# A Minibinder Meets a DRTGG Domain

We began with an 88-residue minibinder that rested its fourth and fifth helices against a largely helical patch of its target, a bacterial DRTGG domain-containing protein.

The target sequence: MNLKKVKEILKAEVLCLEEKLEKEILYVGATDLMSDALCLLEANSLLLTGLATLQVIRTAEILDLAGVVFVRGKIPSQDVIEVAKKSGIPLLTTKYPMYEACGKLYIAGFQGKKVDFDI

The starting design: GLEDLIEEAAGKFGKYGDEARSTLRQIARDSGEDEARVVARKLIELVDDPNISAEDFVYRIHRELKNHGHHVPVRRMVQLFRVIYKHQ

Co-folded model of the target and the binder:
Amino acid sequence: MNLKKVKEILKAEVLCLEEKLEKEILYVGATDLMSDALCLLEANSLLLTGLATLQVIRTAEILDLAGVVFVRGKIPSQDVIEVAKKSGIPLLTTKYPMYEACGKLYIAGFQGKKVDFDI
Amino acid sequence: GLEDLIEEAAGKFGKYGDEARSTLRQIARDSGEDEARVVARKLIELVDDPNISAEDFVYRIHRELKNHGHHVPVRRMVQLFRVIYKHQ
């Protein structure tokens, strides 16, 4: 399962690094809180978020994420996109709201990582 | 030396000091002593800042490592985040 499949399922527009869509995705997580992303995701995860700020890119960089999908048609500013390009993080946007985007990926077989709140 | 920095950093994390110490020693084994030294110094520098979020704290560690040409595995960066977040 990769970003190319995510683009198809979510009817997403690629905002940068289209040449990286073949990268494999291990887990999907969805949150607007970057503290939750840092606790819940690992390398090669996909993040779905409605937060379109630089902090998302910083979090993706720390976690070595496979990519980020912005929901509800959110598109970050050009300077955020440029930081993502330099950091090697593909960005996509979908018009679907968060719950629907999560649901479509879950039905397609993408999985979340089980969370242990005590680690 | 490195052990002095590790103990100073761990001492600032209260009940999470053992976790901080263990994480720093793991970084020294996984990446190197210079990497662990950079992390320990940033922990000491920033732990008492009441205005820094755990996310920004760990990002500043990430940036400092990168500025020195160092790399620490993602799992260790997540461990650092968890120690910082729990302590705050």
């Amino acid at each position: 399962m990769n970003l190319k499949k995510v683009k198809e399922i979510l009817k997403a527009e690629v905002l940068c690094l289209e040449e990286k869509l073949e990268k494999e995705i291990l887990y999907v997580g969805a949150t607007d809180l970057m503290s939750d992303a840092l606790c819940l995701l690992e390398a090669n995860s996909l993040l779905l978020t409605g937060l379109a700020t630089l902090q998302v890119i910083r979090t993706a960089e720390i976690l070595d994420l496979a990519g980020v999908v912005f929901v509800r048609g959110k598109i970050p500013s050009q300077d955020v996109i440029e930081v993502a390009k330099k950091s090697g993080i593909p960005l996509l946007t979908t018009k679907y709201p968060m719950y629907e985007a999560c649901g479509k990926l879950y039905i397609a077989g993408f999985q979340g990582k089980k969370v242990d709140f005590d680690i | 030396g490195l052990e002095d920095l590790i103990e100073e950093a761990a001492g600032k994390f209260g009940k999470y000091g053992d976790e901080a110490r263990s994480t720093l020693r793991q970084i020294a084994r996984d990446s190197g002593e210079d990497e662990a030294r950079v992390v320990a110094r940033k922990l000491i520098e920033l732990v008492d800042d009441p205005n820094i979020s755990a996310e920004d704290f760990v990002y500043r560690i990430h940036r400092e490592l990168k500025n020195h040409g160092h790399h620490v595995p993602v799992r260790r960066m997540v461990q650092l985040f968890r120690v910082i977040y729990k302590h705050q």

Every structure and outcome here was computed, and none was tested by experiment.

On binder helix 4, E55 lay against target S35 and L38 and hydrogen-bonded to the S35 backbone. Binder Y59 and H62 flanked target I62, and binder K66 formed a salt bridge with target E61. On helix 5, V74 touched target L63, F81 covered target S35, L38 and C39, R82 hydrogen-bonded to the backbone of target C39, and Y85 met target S35.

Each round made substitutions in the best design so far, the incumbent, and was judged against it.

## 1. F81L

The substitution F81L was predicted to bind far worse. The phenylalanine had spread across target S35, L38 and C39, and with leucine the binder could not be placed reliably. Leucine is also hydrophobic, so the ring's size and flat shape probably mattered. We kept the starting design.

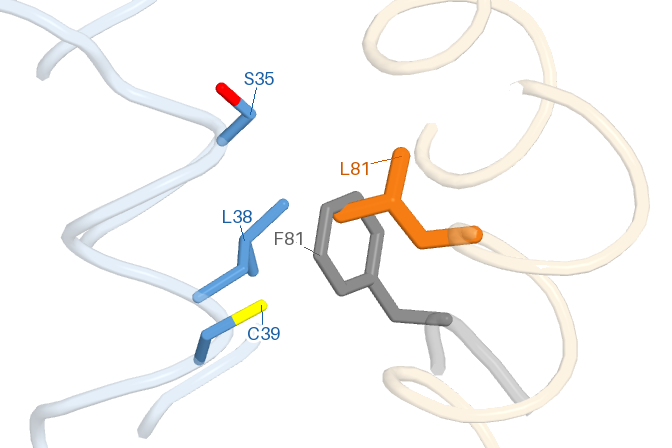
Binder F81L beside target S35, L38 and C39, with the old side chain in gray, the new one in orange and target residues in blue. Here and below, any dashes link polar atoms that lie close in one sampled model; the text follows the consensus of the predictions, so the two can differ.

## 2. V74D

V74D was predicted to destabilize the complex greatly and was dropped. Valine had made a nonpolar contact with target L63, whereas the variant had no dependable binding mode. A charge beside that leucine might have had to shed water with little in return.

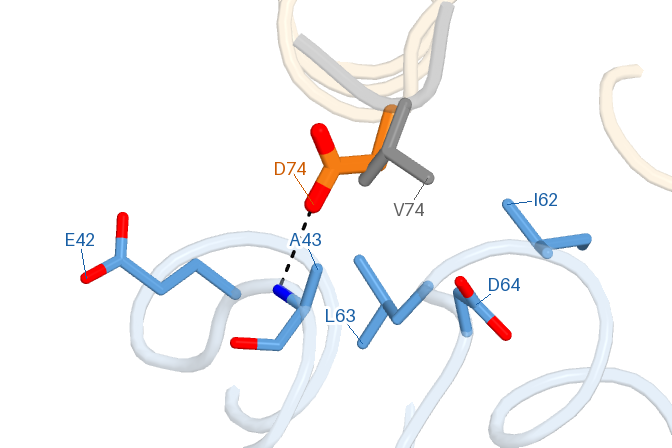
Binder V74D with target E42, A43, I62, L63 and D64.

## 3. E7Q, H62N and V74A

Next came E7Q, H62N and V74A together, and the predicted effect was negative. E7, on helix 1, had made no lasting contact with the target, but H62 had leaned on target E61 and I62, and V74 on target L63. The variant's placement was uncertain, and we could not blame any single substitution. The incumbent stayed.

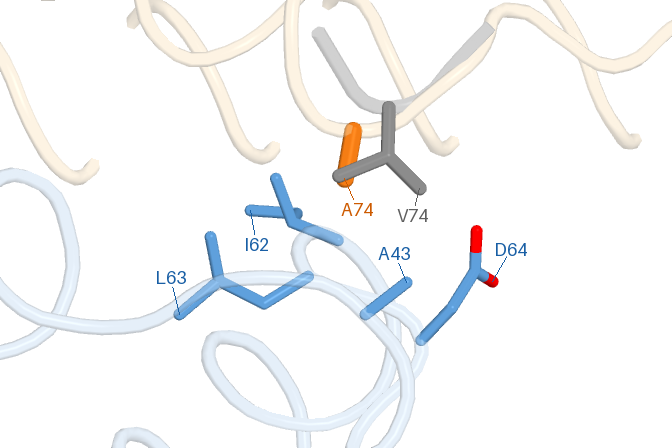
Binder V74A near target A43, I62, L63 and D64.

## 4. D56N

With D56N, on helix 4, predicted binding was about the same. The aspartate had only grazed target Q55 and R58. Asparagine hydrogen-bonded to R58, but the salt bridge from binder K66 to target E61 disappeared. Gain and loss may have cancelled, and the substitution was not kept.

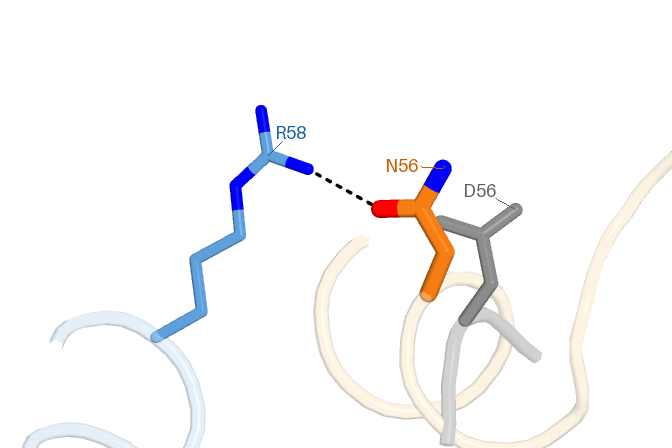
Binder D56N next to target R58.

## 5. V74R

V74R was predicted to bind worse and was set aside. Where valine had rested on target L63, there was now a long, charged side chain, and no clear arrangement of the complex emerged. Since both signs of charge had fared poorly here, the spot seemed to prefer something compact and neutral.

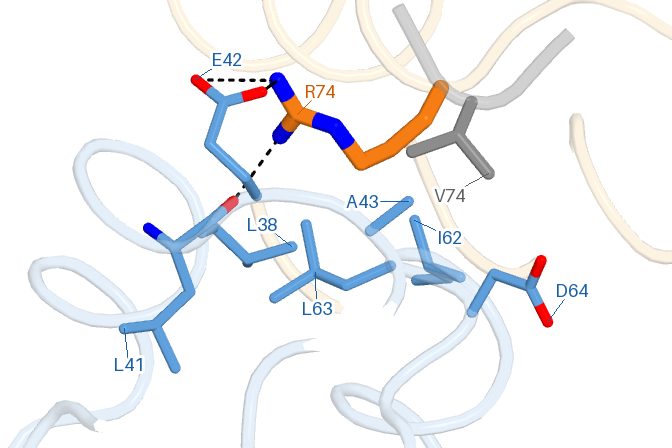
Binder V74R among target residues including L38, A43, L63 and D64.

## 6. R82Y

The predicted effect of R82Y was negative, so the incumbent held. Arginine had hydrogen-bonded to the backbone of target C39 and touched target I119. The variant's geometry was too uncertain to read, though a rigid ring may fit poorly where a flexible chain had reached the target.

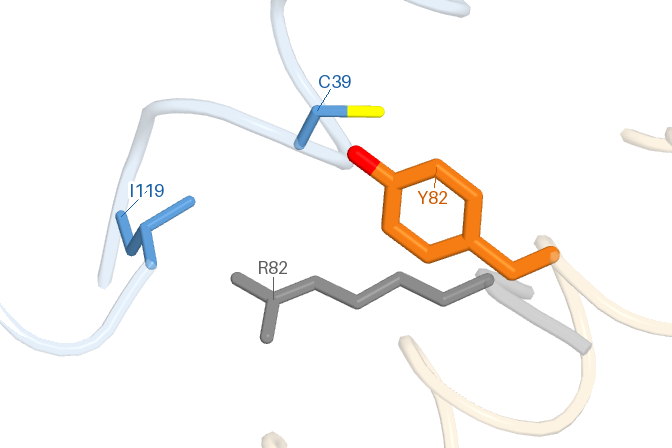
Binder R82Y with target C39 and I119.

## 7. G1Q, V74S and K86R

Combining G1Q, V74S and K86R left predicted binding essentially unchanged. Position 1 had no steady contact before or after, and position 86 lost only a glancing touch with target D118. Serine at 74 still met target L63, while binder V78 settled against target L38. A small neutral residue at 74 thus looked tolerable, at least in this company. None of the three was carried forward.

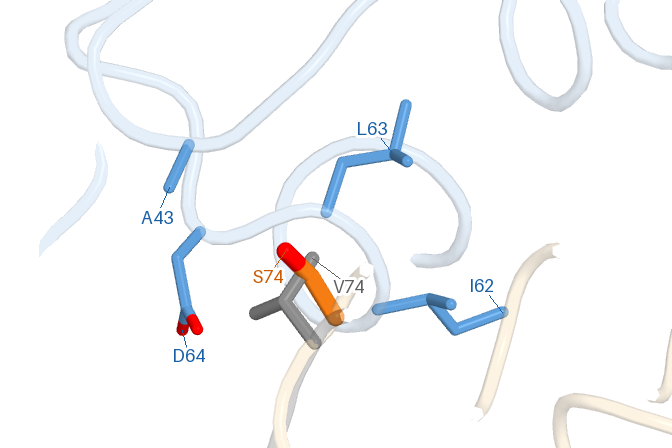
Binder V74S beside target A43, I62, L63 and D64.

## 8. V78S

V78S, on helix 5, was predicted to stabilize the complex. Valine had merely brushed target L38 and L63, whereas serine hydrogen-bonded to the L38 backbone. Elsewhere, binder Y59 gained hydrogen bonds to target T59 and the backbone of target Q55, and binder V74 reached target D64.

A hydroxyl can satisfy a backbone polar group as valine cannot, and the smaller side chain may also have let the helices seat more closely. This design became the incumbent.

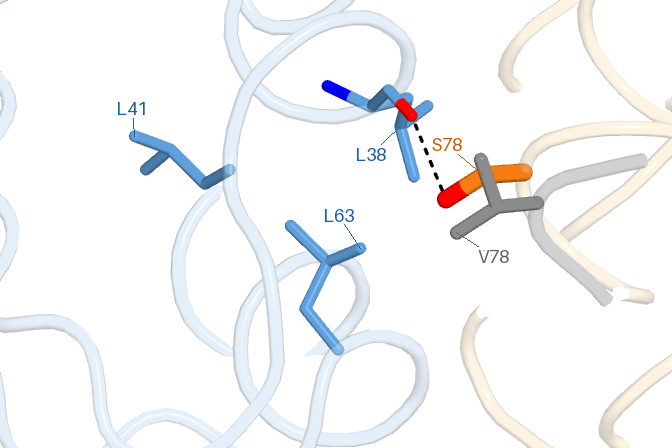
Binder V78S with target L38, L41 and L63.

## 9. V74A

V74A, now alone and with S78 in place, was predicted to bind far better. Valine had contacted target L63 and D64; alanine kept L63 and met target A43. Binder H71, in the loop between the two interface helices, gained a hydrogen bond to D64. There were losses too: binder E55 let go of target S35, and binder Y59 lost its bond to the backbone of target Q55.

Trimming the side chain plausibly gave this end of the interface a closer fit. The setback in round 3 may therefore have come from the accompanying substitutions or from the absence of S78. We carried A74 forward.

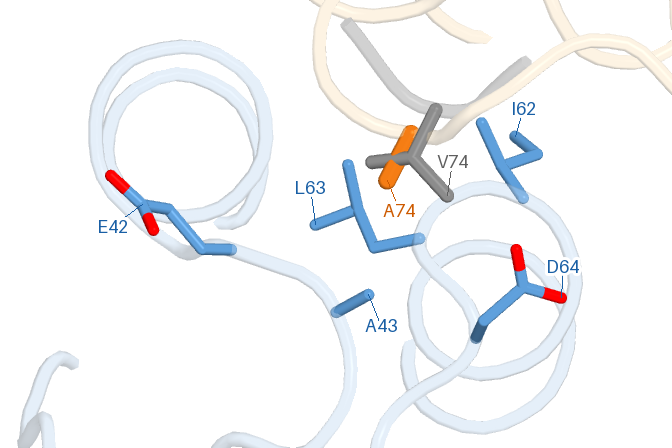
Binder V74A among target E42, A43, I62, L63 and D64.

## 10. V58L, R63D and H71K

For V58L, R63D and H71K together, the predicted effect was positive. On helix 4, leucine at 58 made full contact with target L38 and I62, which the shorter valine had only skimmed. Binder R63 had lacked a steady partner, but aspartate there formed a salt bridge with target R58. In the loop, lysine at 71 turned the hydrogen bond with target D64 into a salt bridge.

Binder E55 and Y59 also recovered the contacts lost in the previous round, while A74 slipped away from target A43. Each substitution made chemical sense, but we could not divide the credit. All three entered the incumbent.

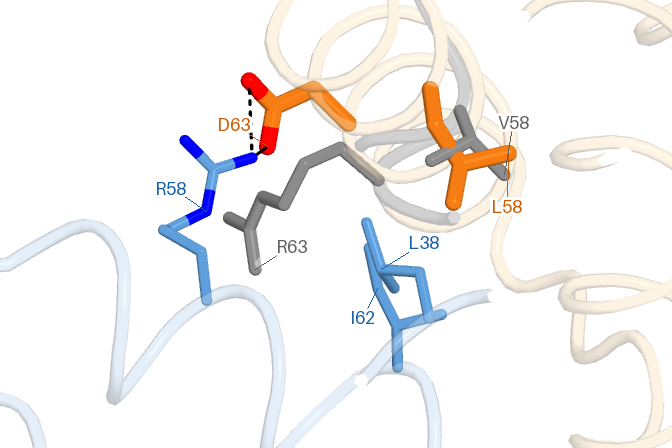
Binder V58L and R63D with target L38, R58 and I62.

## 11. R82Q

R82Q was predicted to bind about as well as the incumbent. Glutamine still touched target C39 but lacked arginine's hydrogen bond to its backbone, and binder E55 lost its bond to the backbone of target S35. Apparently neither bond was essential in this setting. We kept R82.

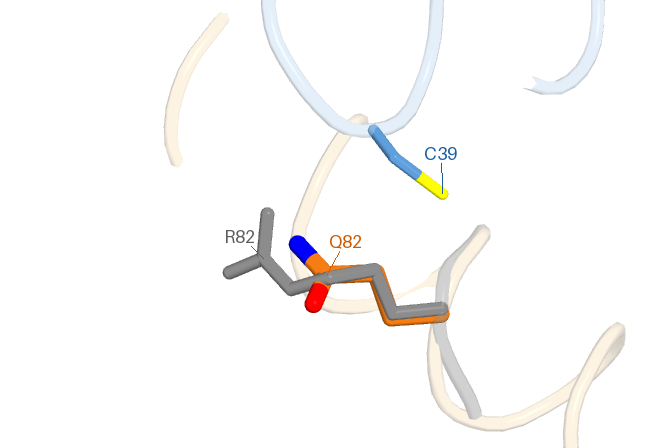
Binder R82Q beside target C39.

## 12. S78F

S78F was predicted to destabilize the complex severely. In the incumbent, serine hydrogen-bonded to the backbones of target L38 and C39. Phenylalanine touched both residues but could offer no such bonds. Binder R82 also lost hold of C39, and binder Y85 left target S35, suggesting that the ring had wedged helix 5 away. Serine stayed.

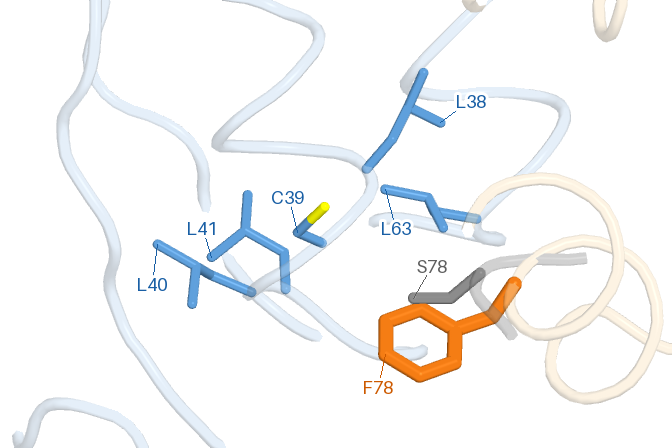
Binder S78F against target L38, C39, L40, L41 and L63.

## 13. L58W, Y59D and A74M

The variant with L58W, Y59D and A74M was predicted to bind much worse and was discarded. L58 had fitted against target L38 and I62, and A74 against target L63. Y59 had lain along target Q55, R58 and I62, with hydrogen bonds to Q55, R58 and T59.

No trustworthy placement remained. Crowding at 58 or 74 and loss of the tyrosine ring were all plausible causes, and this round could not separate them.

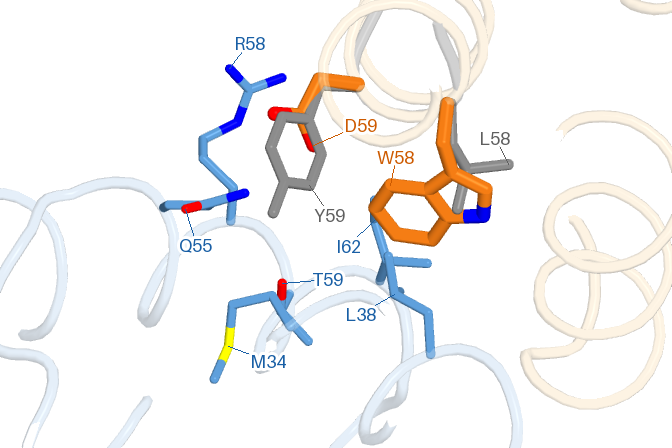
Binder Y59D and L58W, laid onto the earlier design's pose, near target L38, Q55, R58, T59 and I62.

## 14. E55D, L58D and F81D

E55D, L58D and F81D together had a strongly negative predicted effect. All three original side chains had touched target L38, with E55 and F81 also meeting target S35, and the variant found no convincing way to dock. Short, charged side chains probably made a poor cover for this largely nonpolar surface, although their individual shares were unknown. The incumbent was unchanged.

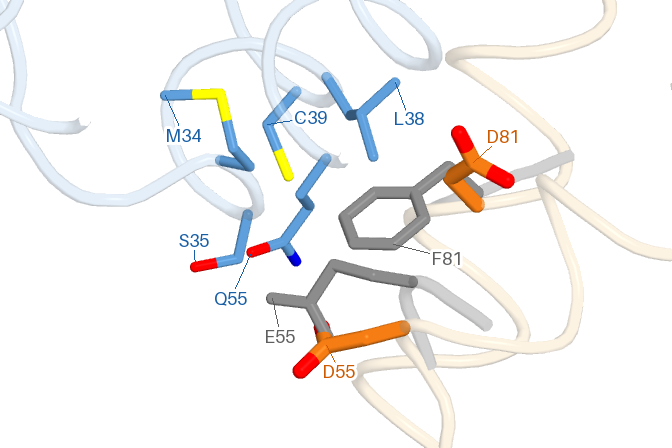
Binder E55D and F81D, laid onto the earlier design's pose, near target M34, S35, L38, C39 and Q55.

## 15. S78V

S78V, a return to the starting residue, was predicted to bind worse. The hydrogen bonds to the backbones of target L38 and C39 gave way to faint contacts, and binder R82 came close to the like-charged target K113. This mirrored round 8 and supported a role for the hydroxyl, so we retained serine.

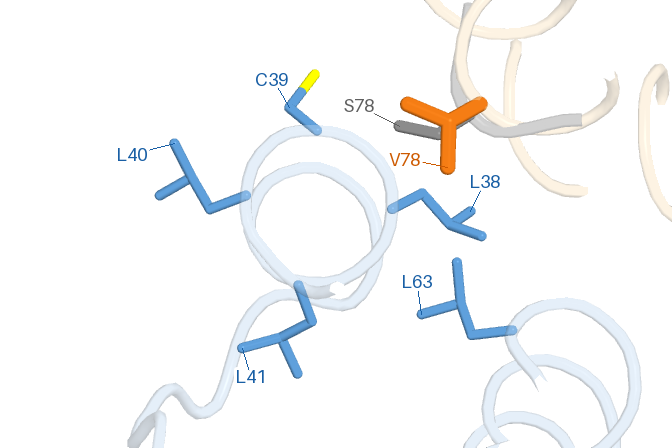
Binder S78V with target L38, C39, L40, L41 and L63.

## 16. R82K

The predicted effect of R82K was neutral. Lysine, also long, flexible and positive, preserved both the contact with target C39 and the hydrogen bond to its backbone. With no advantage to the swap, arginine remained.

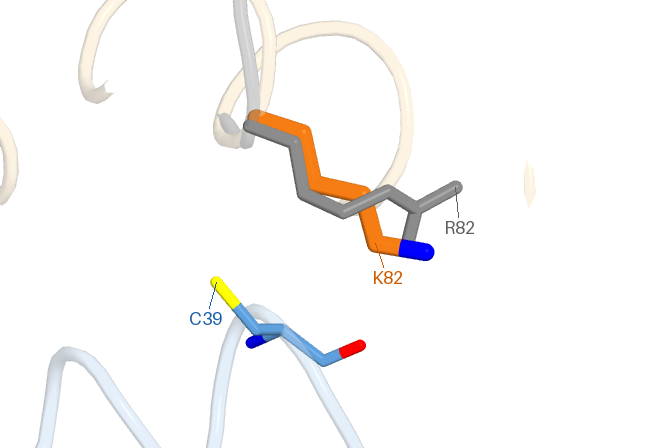
Binder R82K next to target C39.

## 17. Y85A

Y85A made no appreciable difference to predicted binding. Tyrosine had rested on target S35, and alanine made no lasting contact, so that interaction probably contributed little. The substitution was not adopted.

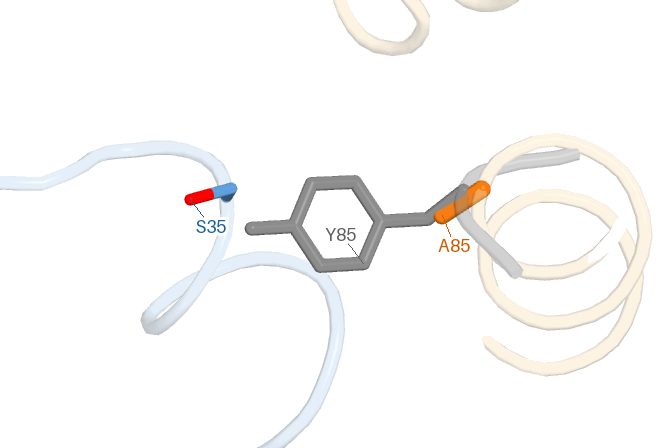
Binder Y85A near target S35.

## The resulting design

The best design was the incumbent from round 10, carrying V58L, R63D, H71K, V74A and V78S. It was predicted to bind far better than the start, and its interface was modelled with confidence.

Its sequence: GLEDLIEEAAGKFGKYGDEARSTLRQIARDSGEDEARVVARKLIELVDDPNISAEDFLYRIHDELKNHGHKVPARRMSQLFRVIYKHQ

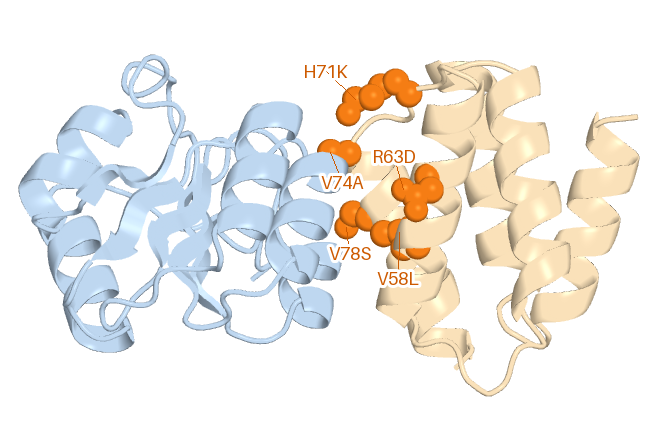
The whole final complex, with the target in pale blue, the binder in pale orange and side chains that differ from the start as orange spheres.

## What this target wanted from a binder

The clearest preferences lay on binder helix 5. The predictions favored a small, neutral residue at 74 beside target L63, with alanine the best of those tried. They favored serine at 78, bonding to the backbone of target L38 and C39, and phenylalanine over leucine at 81. Position 82 accepted arginine, lysine or glutamine, all flexible and polar, while the ring at 85 was dispensable.

On helix 4, the favored design covered target L38 and I62 with leucine at 58, and E55, Y59 and H62 extended that surface. Around it, binder D63, K66 and K71 paired with the opposite charges of target R58, E61 and D64, respectively. These preferences were less certain, because none of those binder positions was changed alone.

The predictions argued against a charge at 74, valine or especially phenylalanine at 78, and tyrosine at 82. They also disfavored a cluster of aspartates facing target L38. Overall, they favored close nonpolar contact in the middle, a small hydroxyl where the target's backbone was within reach, and complementary charges at the rim.